Substitutions in an antibody Fv modelled against a BLUF domain-containing protein

The target, a BLUF domain-containing protein from Gammaproteobacteria, had the sequence: MPLRAVAYASEATSGLSMDHVDDLARAAARFNFEAGVTGVLLYDGLRFLQYIEGPEDSINVVYSRILSARSHCEVIELGRGRVSGRFFPYWSMRLLWVDDSEIRSVARSNWDGLSRGGALRQLSLVVAPHLG

The starting Fv had the sequence: VH: QVQLQQSDAELVKPGASVKISCKASGYTNTYFIMHWVKQKPEQGLEWIGYITSYDGVTKYNEKFKGKATLTADKSSSTAYMQLNSLTSEDSAVYFCKMSLGGYWGQGTTLTVSS VL: DIVMTQSQKFMSTSLGNRVSVTCKASQNVYDDVAWFQQKPGQSPKTLIYSASTRKSGVPDRFTGSGSGTDFTLTINNVQSEDLAEYFCQQDAEYPFTFGGGTKLEIK

Backbone model:
């Protein structure tokens, strides 16, 4: 089955606590599990960066829910397209709290073609220390 | 608002270890990311590393690996930096700084006397 | 390591004047530069982040500009309380690094 992916960055709504963000991520993980979507959500206390991957119809539904969520604003799509395989097959949605420099680094990386040597490589470098 | 309160100044002998604390107050989130910075008189500032209290992940300036150990206690909103095998080169003021919001602690002066 | 150079160690000015503190990075750091103020005997205070974004509570007479490698902190209408040392920092690439500082004196 062909896989699609999308990545975006956004600004978190003011007043969100980490506990609220944890709850949002768990709800997203449940929905994404049923949709066959895997991915990772980075949060630094101010901004989100999310990468999701899965079947095209599932990605369209999940991303539509993301775009309408009240937990953030100023959504900027970083990249979208086909992928040859899942980059993060481990989680329906893994939330990571990261330094703001790491979100900036990943966001400004090369998202063209969703290549494994571009932004996805940078994202994997941010994720790796949290694999425990 | 958010305030970072560091532990008191330390006077220690070469070869000893010291543990500096940084307690956050007025902070509404359960978790924090805390950076540590060294300042020697007339020599400016050096970044030591950071810790996230969410899962204990650290990042170190390679210069300070082995010298500094960062830990955190999210239940008390306190970050810690332990400095080992102290020498006169470790005499400095050490600051904690929260990753977002740009808040700095008041500094902890460490004096390593022969 | 990225070197952040503040070529002026000292600057002297009068009340009401405009001064500019410069900072040059040894390679592209995008907009990932912050400016800090440190008054004598005190801890640093964040003024500017992301090259030009003023931290909440900082007077609008402080402005940051630049991108890439050349950055400037401008202080308009200098006040007596602006007597301090000013540092830049890049946070684009580990290890994060600071400029050597610029001491502003008011005469």
């Amino acid at each position: 089955m062909p896989l699609r992916a999308v990545a975006y960055a956004s600004e978190a709504t003011s007043g969100l606590s980490m506990d609220h963000v944890d709850d949002l991520a768990r709800a997203a993980a449940r929905f994404n599990f049923e949709a066959g979507v895997t991915g990772v959500l980075l949060y630094d206390g101010l901004r989100f960066l999310q990468y999701i991957e899965g079947p095209e119809d599932s990605i369209n539904v999940v991303y539509s829910r993301i775009l309408s969520a009240r937990s953030h604003c100023e959504v900027i799509e970083l990249g979208r397209g086909r992928v040859s395989g899942r980059f993060f097959p481990y989680w329906s949605m893994r939330l990571l709290w990261v330094d703001d420099s790491e979100i900036r680094s990943v966001a400004r990386s090369n998202w063209d073609g969703l290549s494994r040597g571009g932004a996805l490589r940078q994202l994997s470098l941010v994720v790796a220390p949290h694999l425990g | 608002q958010v305030q970072l309160q560091q532990s008191d100044a330390e006077l220690v002998k070469p070869g000893a270890s010291v543990k500096i604390s940084c307690k956050a107050s007025g902070y509404t989130n359960t978790y924090f990311i805390m950076h540590w910075v060294k300042q020697k008189p007339e020599q400016g500032l050096e970044w030591i590393g950071y810790i996230t209290s969410y899962d204990g992940v650290t990042k170190y300036n390679e210069k300070f690996k082995g010298k500094a150990t960062l830990t955190a206690d999210k239940s008390s909103s306190t970050a810690y930096m332990q400095l080992n095998s102290l020498t006169s080169e470790d005499s400095a003021v050490y600051f904690c700084k929260m990753s977002l919001g740009g808040y700095w602690g008041q500094g902890t002066t460490l004096t390593v006397s022969s | 390591d990225i070197v952040m150079t503040q070529s002026q160690k000292f600057m002297s000015t009068s009340l009401g004047n405009r001064v500019s503190v410069t900072c040059k990075a040894s390679q592209n750091v995008y907009d990932d530069v912050a400016w800090f103020q440190q008054k004598p005997g005190q801890s640093p205070k964040t003024l500017i982040y992301s090259a030009s974004t003023r931290k909440s509570g900082v007077p609008d007479r402080f402005t940051g500009s630049g991108s890439g490698t050349d950055f400037t902190l401008t202080i308009n209408n200098v006040q007596s309380e602006d007597l301090a040392e000013y540092f830049c920092q890049q946070d684009a690439e580990y290890p994060f690094t600071f400029g050597g500082g610029t001491k502003l004196e008011i005469k």

The site centred on target residues Trp97 to Arg108, running from a strand through a loop into a helix. Asp99, Asp100 and Glu102 made one part acidic, and Arg104 and Arg108 made another basic. Met18, the loop at Asp44 and Gly45, and the helical Pro129 and His130 bordered this stretch. VH mainly faced Trp97, Asp99 and the borders, while VL faced Ser101, Glu102 and the arginines.

All structures and binding effects described here came from computation rather than measurement. Each design was built on and compared with the best one so far, called the template. Residues labelled VH or VL belong to the binder, numbered sequentially along each chain, and all others belong to the target.

Design 1. Threonine was put in place of VH Asp55, a CDR-H2 residue that packed against His130 and hydrogen-bonded to it. The substitution amounted to a large downgrade in predicted binding, and the template was kept. The complex could not be modelled reliably, so no new contacts were assigned. The aspartate carboxylate may have suited the histidine ring in a way that a neutral, branched side chain could not.

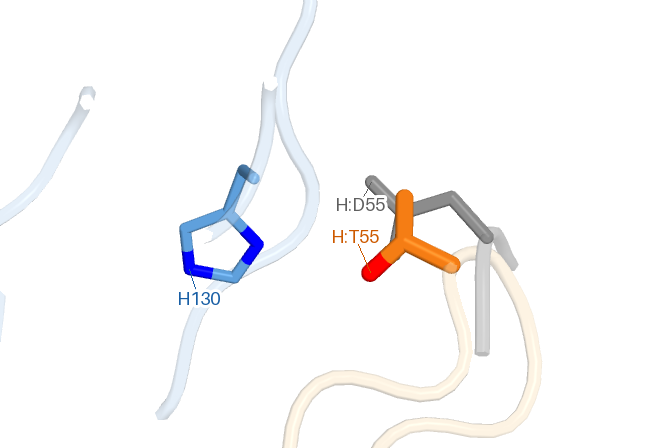
Threonine in place of VH Asp55 near His130, with the old side chain gray, the new one orange and target residues blue. Dashes in these pictures mark polar contacts in a single prediction; the discussion ignores those that don't recur across predictions.

Design 2. This design had arginine in place of VH Leu100 (CDR-H3) and leucine in place of VL Asp91 (CDR-L3). VH Leu100 had rested on Gly45 and Leu46. VL Asp91, though close to the like-charged Asp100, had held Arg104 through a salt bridge and a backbone hydrogen bond. Introduced into the template, the pair produced a large loss in predicted binding and was discarded. VH Arg100 retained the packing and hydrogen-bonded to the Gly45 backbone, while VL Leu91 kept only the backbone bond to Arg104. The missing salt bridge was a plausible cause, although the two effects were not separated.

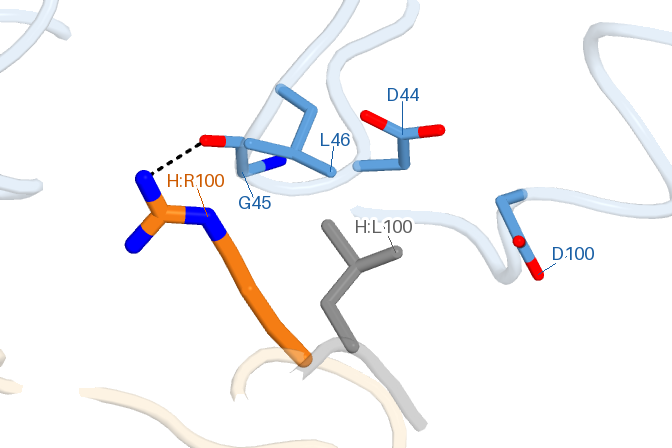
Arginine in place of VH Leu100, with Asp44, Gly45, Leu46 and Asp100.

Design 3. Asparagine was put in place of VH Thr52, which only grazed Trp97 from CDR-H2. Binding was modelled for this substitution, which helped, and the design became the template. VH Asn52 hydrogen-bonded to the Trp97 backbone. Elsewhere, VH Ile33 gained packing on Asp99, and VH Thr30 lost a hydrogen bond to Asp19. The amide probably reached a backbone group on the strand that the shorter threonine could not.

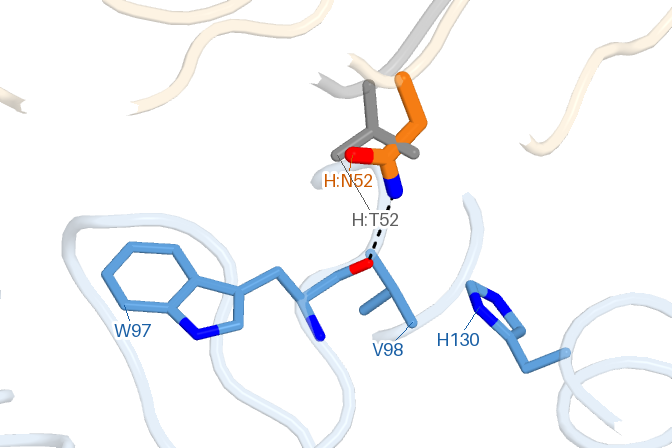
Asparagine in place of VH Thr52, with Trp97, Val98 and His130.

Design 4. The substitutions were asparagine in place of VH Tyr50, aspartate in place of VH Tyr54, glutamine in place of VH Asp55 and tyrosine in place of VL Asp91. In CDR-H2, VH Tyr50 had packed on Asp99 and hydrogen-bonded to Glu102, VH Tyr54 had lain against Trp97, and VH Asp55 had bonded to His130. VL Asp91 had paired with Arg104. Together they represented a large downgrade in predicted binding and were dropped.

The Fv shifted on the target. VH Asn50 hydrogen-bonded to Asp99, VH Asp54 found no lasting partner, VH Gln55 merely packed on His130, and VL Tyr91 packed on Asp100. Salt bridges appeared from VH Lys59 to Glu102 and from VL Asp31 to Arg104, but VH His35 and VH Ser99 lost their hydrogen bonds to Asp99. The new pairings apparently did not make up for so many disturbed anchors.

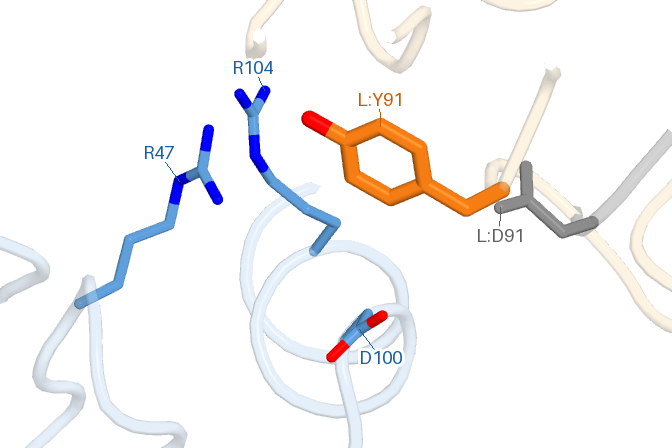
Tyrosine in place of VL Asp91, with Arg47, Asp100 and Arg104.

Design 5. Valine was put in place of VH Tyr31, glutamate in place of VH Asp55, proline in place of VH Val57 and glycine in place of VL Asp32. The VH residues had touched Met18, His130 and the Pro129–His130 pair, respectively. VL Asp32, in CDR-L1, had formed salt bridges with Arg104 and Arg108. In the template, this set produced a large loss in computed binding and was not retained. VH Pro57 preserved the packing, but the other new residues made no stable contact. Hydrogen bonds from VL Asp91 to Arg104 and from VL Tyr94 to Ser101 also disappeared. Glycine could not pair with the arginines, and glutamate may have been too long for His130, but neither effect was isolated.

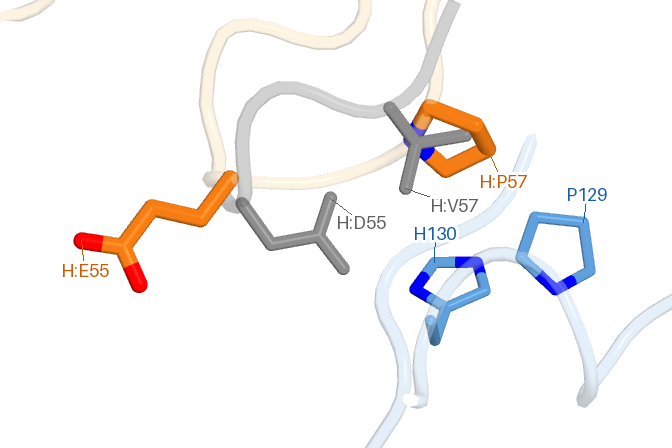
Proline in place of VH Val57 and glutamate in place of VH Asp55, with Pro129 and His130.

Design 6. Glutamine alone was put in place of VL Asp32, the salt-bridge partner of Arg104 and Arg108. Binding was computed for the substitution, which hurt it, so the template stood. VL Gln32 still packed on Arg104 and hydrogen-bonded to Arg108, but the salt bridges were gone. VL Asp91 and VL Tyr94 again lost their hydrogen bonds to Arg104 and Ser101, although some packing was gained on Asp44 and Ser101. The arginines appeared to need a negative charge here, with a neutral amide only a partial stand-in.

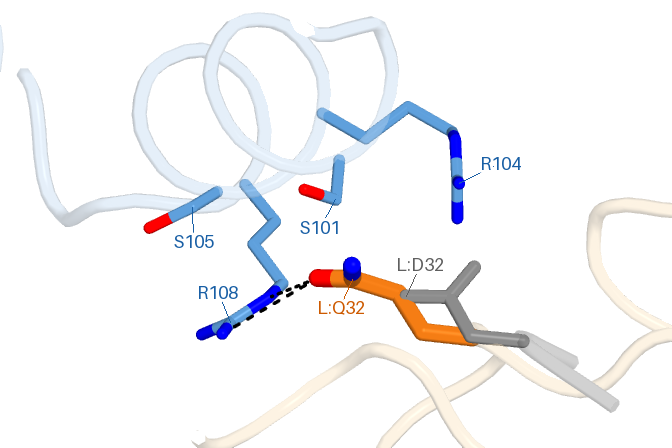
Glutamine in place of VL Asp32, with Ser101, Arg104, Ser105 and Arg108.

Design 7. Tyrosine was put in place of both VH Val57, which packed on Pro129 and His130, and VL Asp91, which paired with Arg104. The combination was a large downgrade in predicted binding and was set aside. No dependable model of the complex emerged, so contacts could not explain the result. Crowding by either ring and removal of the VL charge were both possible causes.

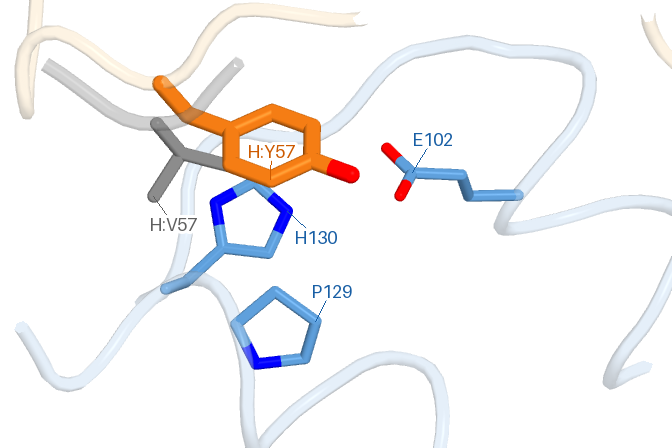
Tyrosine in place of VH Val57, with Glu102, Pro129 and His130.

Design 8. This design had tryptophan in place of VH Tyr50, valine in place of VH Asn52, serine in place of VH Asp55 and tryptophan in place of VL Tyr30. The VH residues had hydrogen-bonded to Glu102, the Trp97 backbone and His130, respectively, and VL Tyr30 had packed on Arg108. Introduced into the template, they produced a large loss in predicted binding and were discarded. VH Trp50 packed on Asp99, Glu102 and His130, VH Val52 on Trp97, and VL Trp30 on Arg108, while VH Ser55 had no consistent contact. The CDR-H2 hydrogen bonds were gone, suggesting that packing alone was a poor exchange on this polar surface.

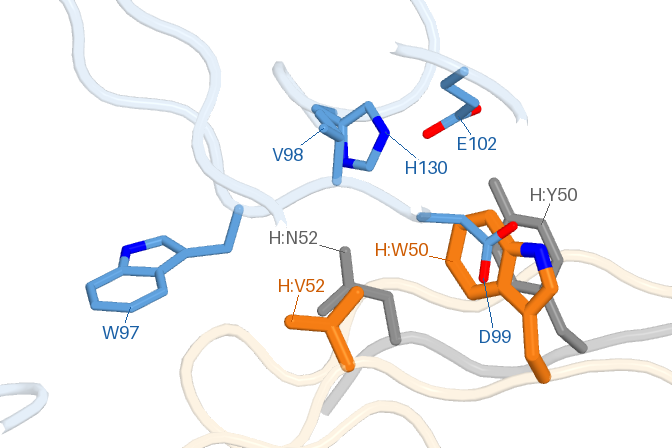
Tryptophan in place of VH Tyr50 and valine in place of VH Asn52, with Trp97, Asp99, Glu102 and His130.

Design 9. Proline was put in place of VH Leu100, which rested on Gly45 and Leu46, and histidine in place of VL Tyr94, which hydrogen-bonded to Ser101 and Glu102 from CDR-L3. Binding was modelled for the pair, which hurt it, and neither was kept. VH Pro100 only brushed Asp44, and VL His94 scarcely reached Ser101 and Glu102. Both side chains probably fell short of the surface their predecessors had covered.

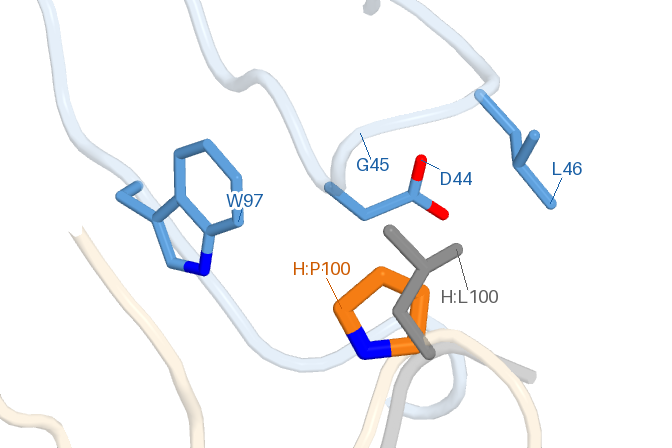
Proline in place of VH Leu100, with Asp44, Gly45, Leu46 and Trp97.

Design 10. Arginine in place of VH Asn52, the partner of the Trp97 backbone, was combined with histidine in place of VL Tyr94, the partner of Ser101 and Glu102. This amounted to a large downgrade in predicted binding, leaving the template unchanged. VH Arg52 kept the backbone bond and added a salt bridge to Glu102, but VL His94 made no lasting contact. VH Ile33, VH Asp55 and VH Val57 lost their contacts with Val98, His130 and Pro129, respectively. The long arginine may have displaced its neighbours, though the histidine could also have contributed.

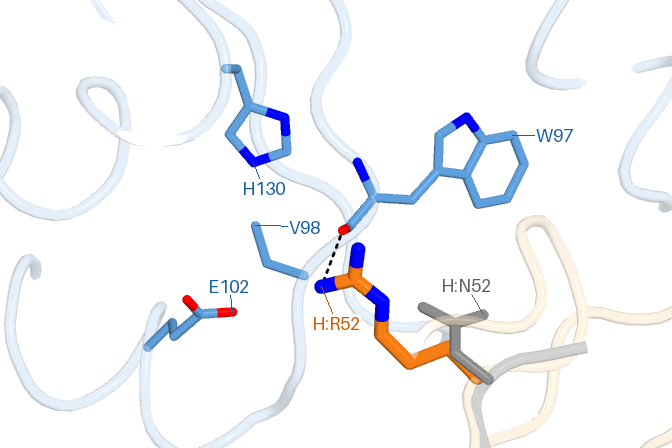
Arginine in place of VH Asn52, with the old binder laid onto the new pose beside Trp97, Val98, Glu102 and His130.

Design 11. CDR-H1 received serine in place of VH Asn29, asparagine in place of VH Thr30 and isoleucine in place of VH Met34, residues with little or no target contact. CDR-L3 received histidine in place of VL Phe96, which packed on Ser101. Introduced into the template, the set produced a gain in predicted binding and was carried forward.

VL His96 hydrogen-bonded to Ser101, while the new VH residues stayed peripheral. VL Asp91 gained a backbone bond to Ser101, and VH Tyr50 gained packing on Glu102. VL Tyr94 traded its hydrogen bonds with Ser101 and Glu102 for one with Asp99, and VH Ser99 lost a bond to Asp100. A polar ring plausibly suited the serine hydroxyl, but no substitution could be credited alone.

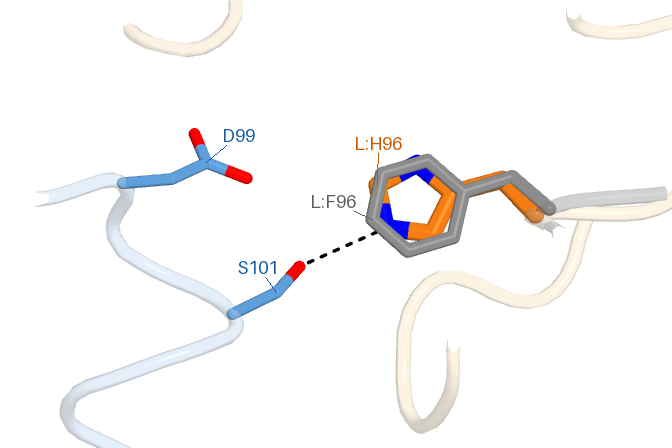
Histidine in place of VL Phe96, with Asp99 and Ser101.

Design 12. Leucine was put in place of VH Tyr50, which engaged Asp99 and Glu102, and arginine in place of VL Asp32, which bridged Arg104 and Arg108. Binding was computed for the pair, which hurt it severely, and both were dropped. VH Leu50 kept only the packing on Asp99. VL Arg32 formed a salt bridge with Asp100 but lay close to both target arginines, and VL Asp91 lost its bonds to Ser101 and Arg104. Charge repulsion was a likely contributor, consistent with design 6, as was the lost tyrosine hydroxyl.

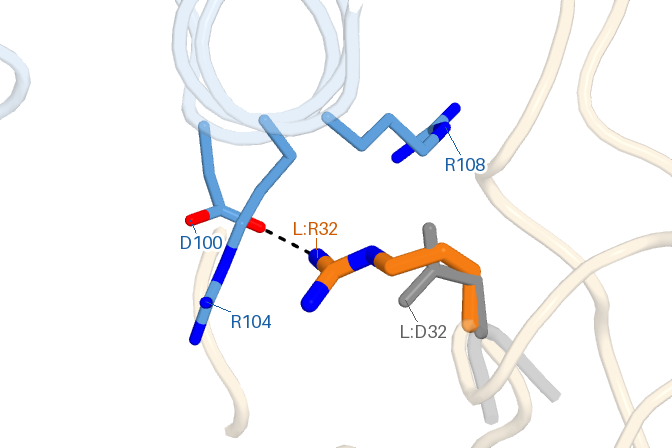
Arginine in place of VL Asp32, with Asp100, Arg104 and Arg108.

Design 13. Valine was put in place of VH Tyr54, which in this template packed on Met18 and Trp97, and arginine in place of VH Leu100, which packed on Leu46 and Asp100. The pair represented an upgrade in predicted binding and gave the new template. VH Val54 retained only the Trp97 contact. VH Arg100 formed a salt bridge and a backbone hydrogen bond with Asp100 and packed on it and on Arg104, despite the latter's like charge. Unlike in design 2, VL Asp91 was present and may have balanced the added positive charge, but the valine and the earlier substitutions also differed.

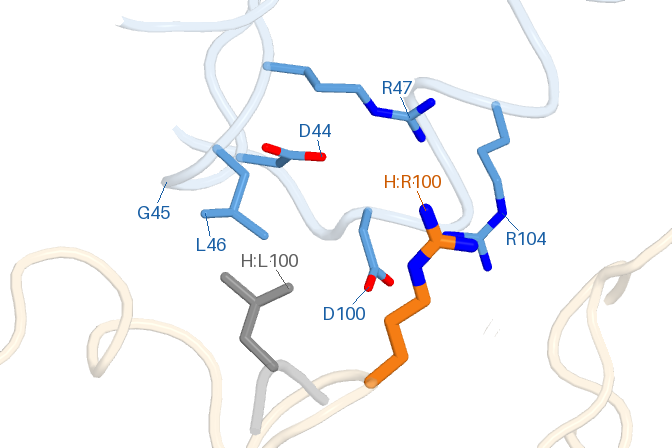
Arginine in place of VH Leu100, with the Asp44–Arg47 stretch, Asp100 and Arg104.

Design 14. The substitutions were lysine in place of VH Asn30, aspartate in place of VH Tyr50, glycine in place of VH Arg100 and proline in place of VL Asp91. VH Asn30 had only skimmed Asp44 and Gly45, whereas the others had bonded to Glu102, to Asp100, and to Ser101 and Arg104, respectively. In the template, they produced a large loss in predicted binding and were not kept. The Fv could not be placed reliably, leaving the cause uncertain. The set removed salt-bridging side chains and probably brought an acid close to Asp99 and Glu102.

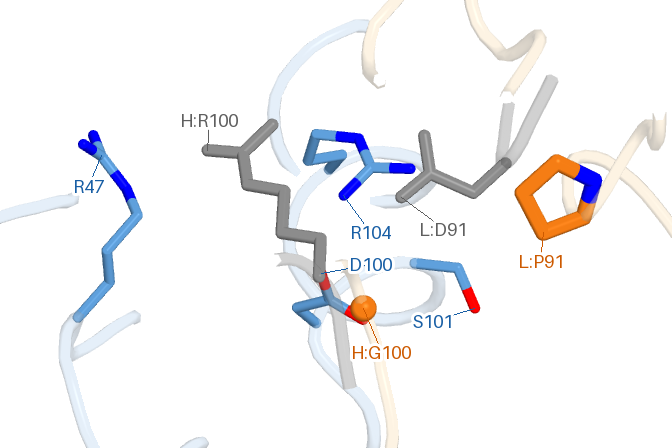
Glycine in place of VH Arg100 and proline in place of VL Asp91, with Arg47, Asp100, Ser101 and Arg104.

Design 13 was the best overall, with a confidently modelled interface and far better predicted binding than the starting Fv. It carried Ser29, Asn30, Ile34, Asn52, Val54 and Arg100 in VH and His96 in VL.

Its sequence was: VH: QVQLQQSDAELVKPGASVKISCKASGYTSNYFIIHWVKQKPEQGLEWIGYINSVDGVTKYNEKFKGKATLTADKSSSTAYMQLNSLTSEDSAVYFCKMSRGGYWGQGTTLTVSS VL: DIVMTQSQKFMSTSLGNRVSVTCKASQNVYDDVAWFQQKPGQSPKTLIYSASTRKSGVPDRFTGSGSGTDFTLTINNVQSEDLAEYFCQQDAEYPHTFGGGTKLEIK

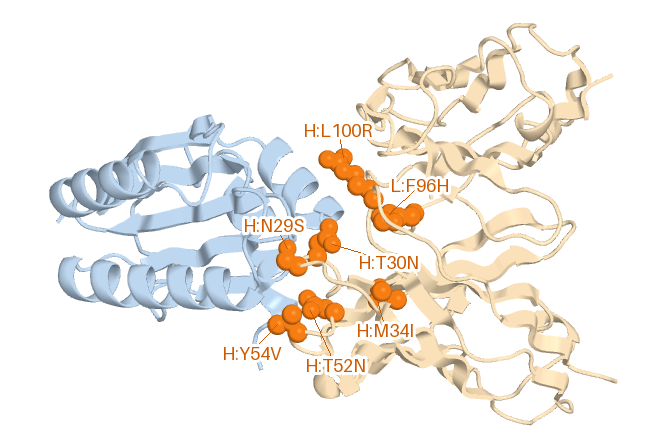
The final complex, with the target pale blue, the binder pale orange and the side chains that differ from the start as orange spheres.

The predictions favored a binder that matched the target's charges and hydrogen-bonding groups. Single substitutions gave the firmest support to aspartate at VL 32 for Arg104 and Arg108, aspartate at VH 55 for His130, and asparagine at VH 52 for the Trp97 backbone. Combined substitutions pointed to aspartate at VL 91 for Arg104, arginine at VH 100 for Asp100, tyrosine at VH 50 and VL 94 for Asp99 and Glu102, and histidine at VL 96 for Ser101. In the final model, VH His35 and VH Ser99 also hydrogen-bonded to Asp99, and VL Tyr30 and VL Asp31 engaged Arg108. Nonpolar side chains at VH 32, 33, 54 and 57 covered Trp97, Val98 and the Pro129–His130 edge.

The predictions disfavored neutralizing or reversing the VL charges facing the arginines, replacing VH Asp55 even with a similar residue, and trading CDR-H2 hydrogen bonds for packing. A new salt bridge did not rescue any design that lost established contacts around it.